Engineer: The target is a PPOX class F420-dependent oxidoreductase from an unclassified Caldilineaceae bacterium, possibly just one domain of it. The binder is a nanobody.
Target sequence: MKLSDIGNPKYIALETFRQNGQAVRTPVWTVAQEGKLLVWTQGDSWKVRRARNNPRVRVARCDMRGNVQGPWVECVVRSISDDEETKRAMAGLLRRKYPFAVAVLSLIAVIRGTNKGQVVVEIGDV
Starting nanobody: QVQLQESGGGLVQAGGSLRLSCTASGRTSLISETGWFRQAPGKDREFVAAISGSGGYTDNAGSVKGRFTISRDNAKNTVYLQMNSLKPEDTAVYYCAAELSLGPGGLFDKVYWGQGTQVTVSS

A model of the two together, with the target as the first chain:
């Protein structure tokens, strides 16, 4: 299985691994671009901590609650970026995919102070 | 939002034990995971242990595996770190941290930190 088989779903179940090898499944929004999956999340979140420690991950299509709806793909985190140009590009991609809902939720993040410290996680084929 | 209060730090002889406590207040039902980190003088903050919000999963750094146990008391909104067989290299400020899931899709996840508690292990 390759990431292209995932397509461009709204959510993926992202499995990152604890130090003891146990998988932790988190549903995340994603955007497919150029054979990669992009995830916009908090840089100090623990899914990112796990990915920095072990870039091996697995992904599958899922619903909002993380219930898997397709095959698992073994993949790797290629980069984790907090660059402002990258974050603006990601925000643009998400806004085109989910225009009004993402804009409203992004405004709420600014008000609550969760708009800072965000990263873009690039997931590629092994 | 969540506030975290650590307690239980102090001075202890090598080979001894301490139990750290982390009590959470505020929007505690949104906590997905709570953990302990530590920072020794002149070093980066490092992961020690974590426990899921339900208490069903735990994780420990390799350096403390078998010596430290994380547990939780949901009635008190408190997470414990039992530290046994302490070594001088365990000397650090220990920080409690909690991750809250504030919305779908991972965009609004936020980590809250306590103020830290000093643990000093003398040889």
What is the site like?

Analyst: It spans helices, strands and loops. Basic residues, including Arg18, Lys47 and Arg50, lie alongside hydrophobic ones such as Trp29, Trp46 and Leu105. Numbering runs sequentially along each chain, with no antibody scheme. All structures and binding changes here are computed, not measured.

Engineer: Take A97S+G106E+F108W, in CDR3. Ala97 grazes target Trp46, Gly106's backbone hydrogen-bonds to target Thr41, and Phe108 rests on target Leu105 and Ala109. Does this reduce affinity?

Analyst: Yes, predicted affinity falls, and no reliable pose emerges. Glutamate or tryptophan may crowd the loop, but the mutations can't be judged separately. The starting design remains our template, the best so far.

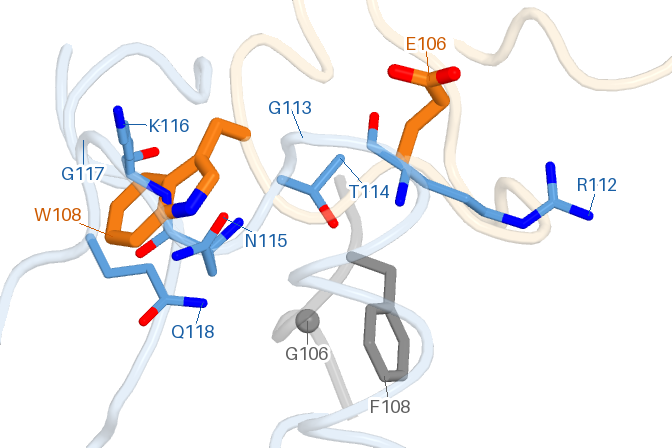
F108W and G106E laid onto the earlier pose near target Arg112 through Gln118, with old side chains gray, new ones orange and target residues blue. In every panel, a dashed line is a polar contact in that particular model; only those that persist from model to model count as bonds in the text.

Engineer: In Y57F+G105P+D109N, Tyr57 lies against target Gln22, Gly105 makes a backbone hydrogen bond with target Trp29, and Asp109 forms a salt bridge with target Lys47. Which way does affinity shift?

Analyst: Neither way; predicted affinity is about unchanged, so the template stays. Phe57 still meets Gln22, Pro105 trades the backbone bond for contact with target Pro27, and Asn109 hydrogen-bonds to Lys47. The replacement contacts may offset the losses.

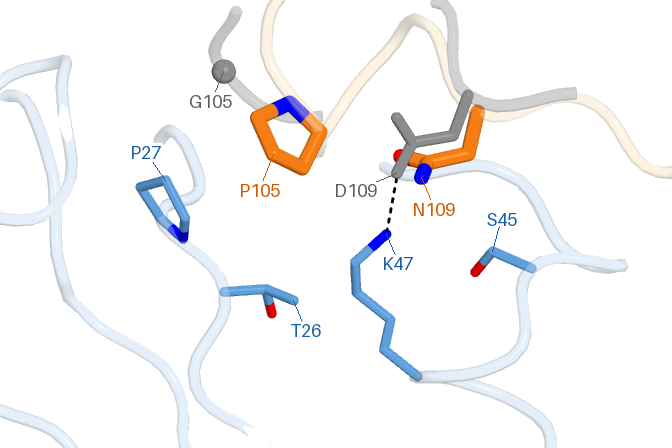
G105P and D109N near target Thr26, Pro27, Ser45 and Lys47, with the old binder laid onto the new pose.

Engineer: Glu33, in CDR1, forms salt bridges with target Arg18 and Arg50 and leans on Trp46. Does E33D give better affinity than the template?

Analyst: No, far poorer predicted affinity, with no dependable pose. Aspartate keeps the charge but is a carbon shorter, so reach probably matters for engaging those arginines. We keep glutamate.

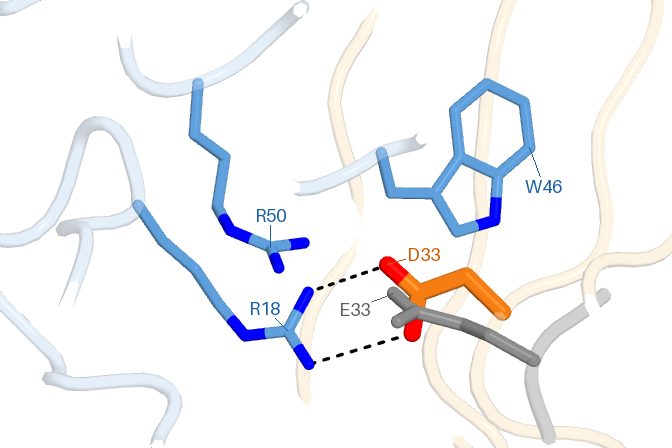
E33D beside target Arg18, Trp46 and Arg50.

Engineer: Consider T34S+E99G+D109V. Thr34 brushes target Trp46, Glu99 contacts Ser45 and Trp46 and hydrogen-bonds to the latter's backbone, and Asp109 pairs with Lys47. Should I expect binding to stay intact or change?

Analyst: Expect a large change for the worse, and no trustworthy pose. Glycine removes the side chain at 99 and valine cannot pair with lysine, so either could be responsible. The template stands.

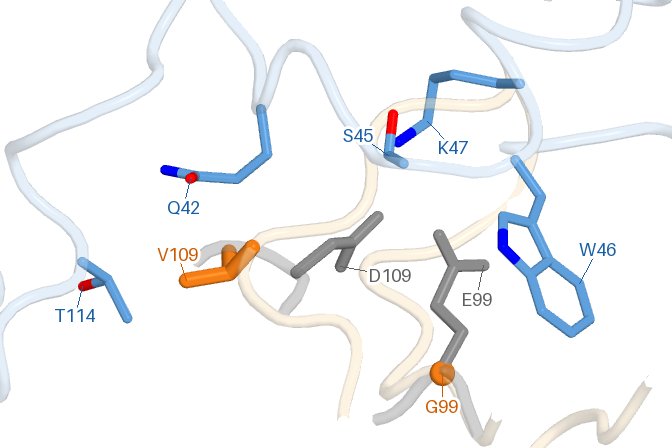
E99G and D109V laid onto the earlier pose, near target Gln42, Ser45, Trp46 and Lys47.

Engineer: Phe108 sits on the target helix at Leu105 and Ala109. Where does F108L land relative to the template?

Analyst: On par in the predictions, so it isn't adopted. Leucine keeps those contacts and adds target Ile108. Elsewhere, binder Ala50 meets Trp46, Pro104 meets Tyr11, and Leu107 meets Leu105. The helix seems content with a hydrophobic side chain that has no ring.

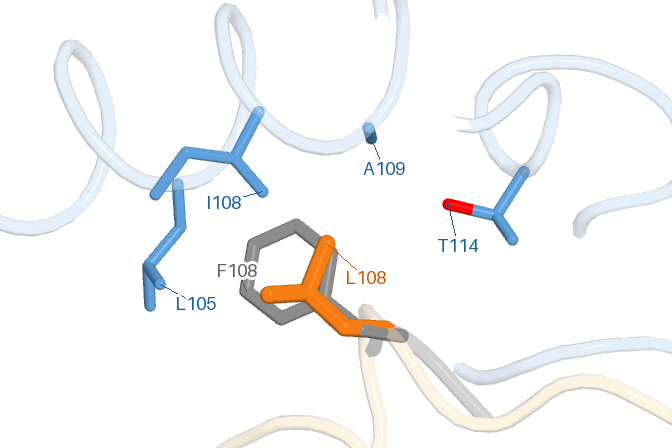
F108L near target Leu105, Ile108, Ala109 and Thr114.

Engineer: In E99D+P104N+D109S, Glu99 holds target Ser45 and Trp46, Pro104 touches target Met64, and Asp109 pairs with Lys47. Is binding worse or better?

Analyst: Much worse, by prediction, and the pose is unresolved. A shorter acid, a polar residue beside methionine and a lost salt bridge are all plausible causes. None is carried forward.

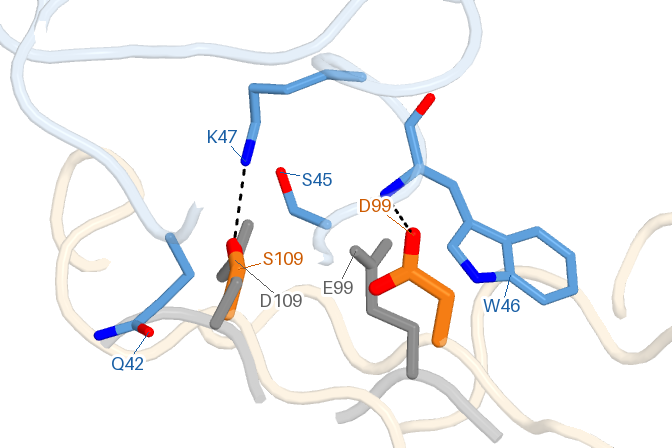
E99D and D109S near target Gln42, Ser45, Trp46 and Lys47.

Engineer: Now P104V+G105F+L107I. Pro104 touches target Met64, Gly105 bonds to Trp29's backbone, and Leu107 lies on target Trp40 while its backbone bonds to Gln42. Does this reduce affinity?

Analyst: No, it raises predicted affinity, and this mutant becomes the template. Val104 nestles against target Tyr11, Pro27, Val28 and Met64, and takes over the backbone bond with Trp29, which proline has no amide hydrogen to donate to. Phe105 covers target Trp29, Met64 and Leu105. Ile107 keeps leucine's contacts, adding target Leu105, Gln118 and a backbone bond to Thr114. Binder Gly106 gains a backbone bond with Gln42. Fuller coverage of a hydrophobic patch likely helps, though the credit belongs to the set.

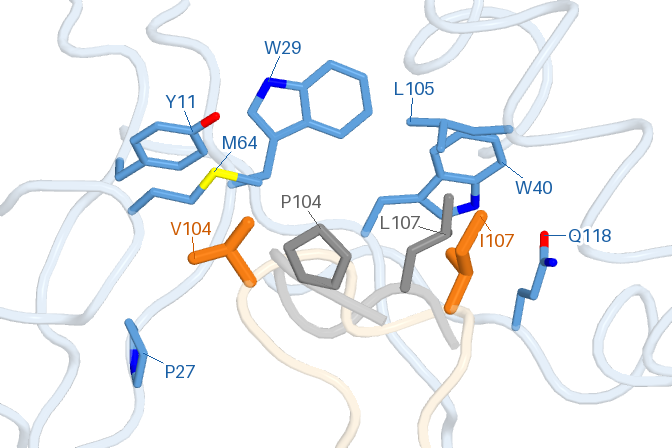
L107I and P104V among target Tyr11, Pro27, Trp29, Trp40, Met64, Leu105 and Gln118.

Engineer: What about Y57F alone? Tyr57, in CDR2, lies against target Gln22. Which direction does affinity move?

Analyst: Upward; affinity likely rises, making this the template. Phe57 keeps the Gln22 contact, and binder Ile107 picks up Thr41. The hydroxyl appears dispensable, but the contacts don't really explain the gain.

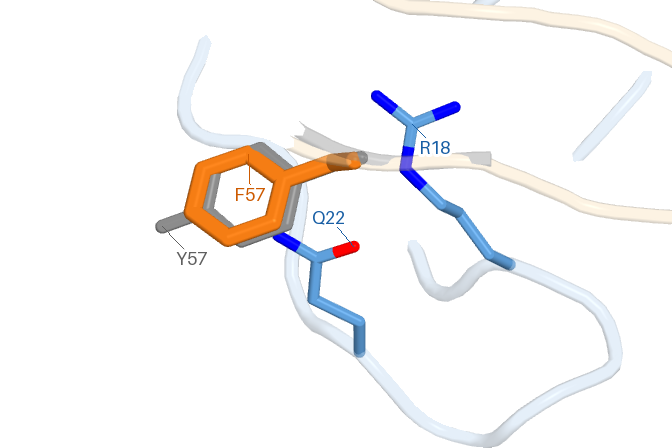
Y57F beside target Arg18 and Gln22.

Engineer: Binder Leu100 has no consistent contact with the target. Does L100N improve on the template's affinity?

Analyst: No, predicted affinity is about equal. Asn100 only grazes target Arg112, probably too lightly to matter. The template keeps leucine.

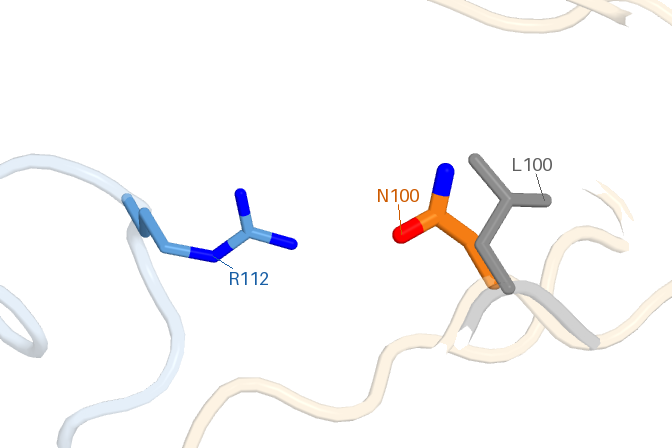
L100N beside target Arg112.

Engineer: Take T34D+T58D+L100N. Thr34 skims target Trp46, Thr58's backbone bonds to target Asn20, and Leu100 has no steady partner. Does binding stay intact or change?

Analyst: It is predicted to change for the better, and all three mutations enter the template. Asp58 forms a salt bridge with target Arg18, touches Asn20 and bonds to Gln19's backbone, displacing binder Asp59 from Arg18 and Gln19. Phe57 leaves Gln22 for a backbone bond to Asn20. Asp34 and Asn100 hardly engage the target. An acid suited to this basic patch is the likeliest explanation, but T58D is not tested alone.

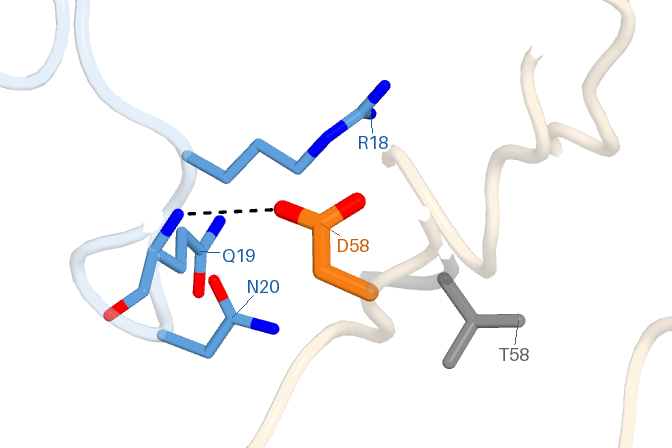
T58D near target Arg18, Gln19 and Asn20.

Engineer: In D34T+S101R+F108L, Asp34 brushes target Trp46 and Ser101 has no stable contact. Phe108 now lies on target Leu105, Ile108, Ala109 and Arg112, with a backbone bond to Arg112. Where does this mutant land?

Analyst: Above the template in predicted binding, so it takes over. Arg101 lies along target Thr26 and bonds to Pro27's backbone, despite the like charge of Lys47 nearby. Leu108 gives up target Leu105 but keeps the rest, Thr34 still just brushes Trp46, and Asn100 gains a backbone bond to Arg112. Arginine's long reach may supply the gain, though it isn't isolated.

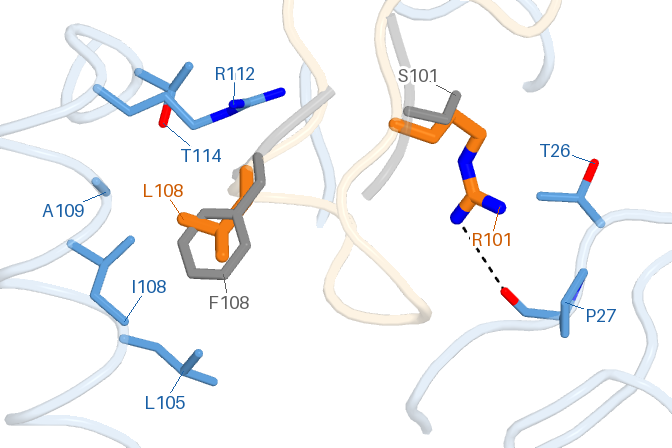
F108L and S101R near target Thr26, Pro27, Leu105, Ile108, Ala109 and Arg112.

Engineer: Consider E33Y+R101G+I107F. Glu33 bridges target Arg18 and Arg50, Arg101 holds Thr26 and Pro27, and Ile107 fits against target Trp40, Leu105 and Gln118. Is binding worse or better?

Analyst: Far worse in the prediction, with no credible pose, so the template holds. Losing Glu33's salt bridges could suffice, given E33D. Stripping Arg101 or forcing a ring into position 107 may contribute.

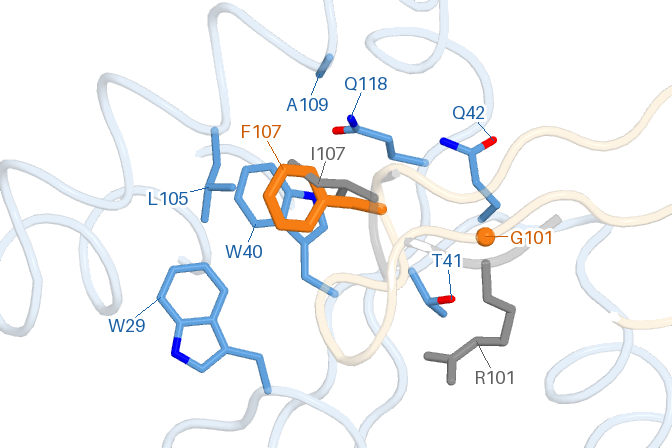
I107F and R101G near target Trp29, Trp40, Thr41, Gln42, Leu105 and Gln118.

Engineer: In T34P+G106A+V111I, Thr34 grazes target Trp46, Gly106's backbone bonds to Thr41 and Gln42, and Val111 touches target Asp44. Does this reduce affinity?

Analyst: Yes, predicted affinity drops, and the template is unchanged. Pro34 has no steady contact. Ala106 presses on Thr41 and keeps that bond but loses the one to Gln42, while Ile111 adds Ser45 and Trp46. Binder Ile107 slips off target Leu105, and Leu108 stops resting on Arg112. The added methyl at 106 may shift the loop, though proline could also disturb the nanobody's fold.

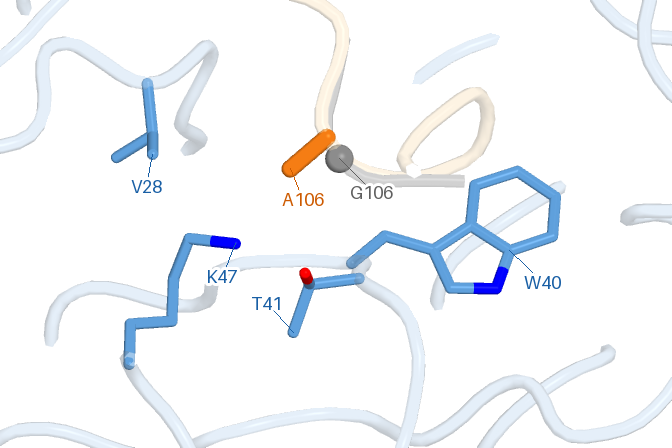
G106A among target Val28, Trp40, Thr41 and Lys47.

Engineer: Now A98Q+D109S+K110N. Ala98 skims target Trp46, and Asp109 touches Gln42 and pairs with Lys47. Lys110 lies along target Arg112 and Thr114, bonding to Arg112's backbone. Which way does affinity shift?

Analyst: Sharply downward, by prediction, so we keep the template. Gln98 still only skims Trp46, Ser109 barely reaches its partners, and Asn110 has no lasting contact. Binder Asn100 and Arg101 also lose their hydrogen bonds to the target. Glu99 picks up a salt bridge with Lys47, apparently not enough. The shorter side chains at 109 and 110 probably loosen the loop's hold.

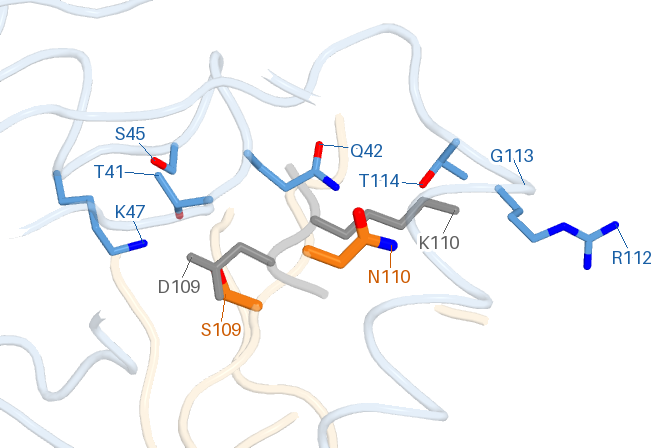
D109S and K110N near target Gln42, Lys47, Arg112 and Thr114.

Engineer: In F105I+I107T+D109H, Phe105 covers target Trp29, Met64 and Leu105, Ile107 sits against Trp40, Leu105 and Gln118, and Asp109 pairs with Lys47. Does this give better affinity than the template?

Analyst: No, much poorer predicted affinity, and no convincing pose. Less hydrophobic surface and loss of the acid may both cost something, but their shares are unknown. The template stays.

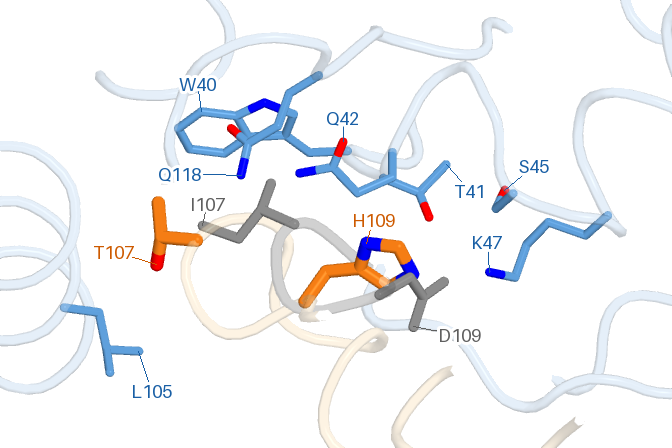
I107T and D109H near target Trp40, Gln42, Lys47, Leu105 and Gln118.

Engineer: Which design comes out best overall?

Analyst: The current template, carrying Y57F+T58D+L100N+S101R+P104V+G105F+L107I+F108L. It is predicted to bind far better than the start, with a confidently modelled interface.
Final nanobody: QVQLQESGGGLVQAGGSLRLSCTASGRTSLISETGWFRQAPGKDREFVAAISGSGGFDDNAGSVKGRFTISRDNAKNTVYLQMNSLKPEDTAVYYCAAENRLGVFGILDKVYWGQGTQVTVSS

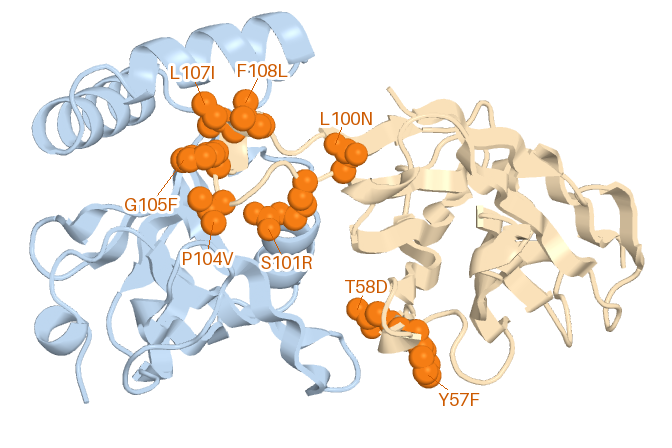
The final complex, with the target pale blue, the binder pale orange and side chains that differ from the start as orange spheres.

Engineer: So what does this target want from a binder?

Analyst: The predictions favor acids facing its basic residues. Binder Glu33 needs its full length for Arg18 and Arg50, and Asp58 ends up against Arg18, paired with Arg49. Asp109 meets Lys47; asparagine is tolerated there in one combination, while every mutant with serine, valine or histidine there fares much worse. Binder Phe37, Phe47 and Glu99 cover the target's Trp46 and Arg49 region.

They also favor a hydrophobic CDR3 tip: Val104 and Phe105 around target Trp29 and Met64, Ile107 against Trp40, and leucine or phenylalanine at 108 on the helix. Gly106 lets the backbone bond closely to Thr41 and Gln42, while long side chains at 101 and 110 reach the target's backbone.

Avoid shortening Glu33, the clearest lesson. On the weaker evidence of combined mutations, also avoid shortening Glu99 or Lys110, adding a side chain at 106, or making the hydrophobic tip more polar.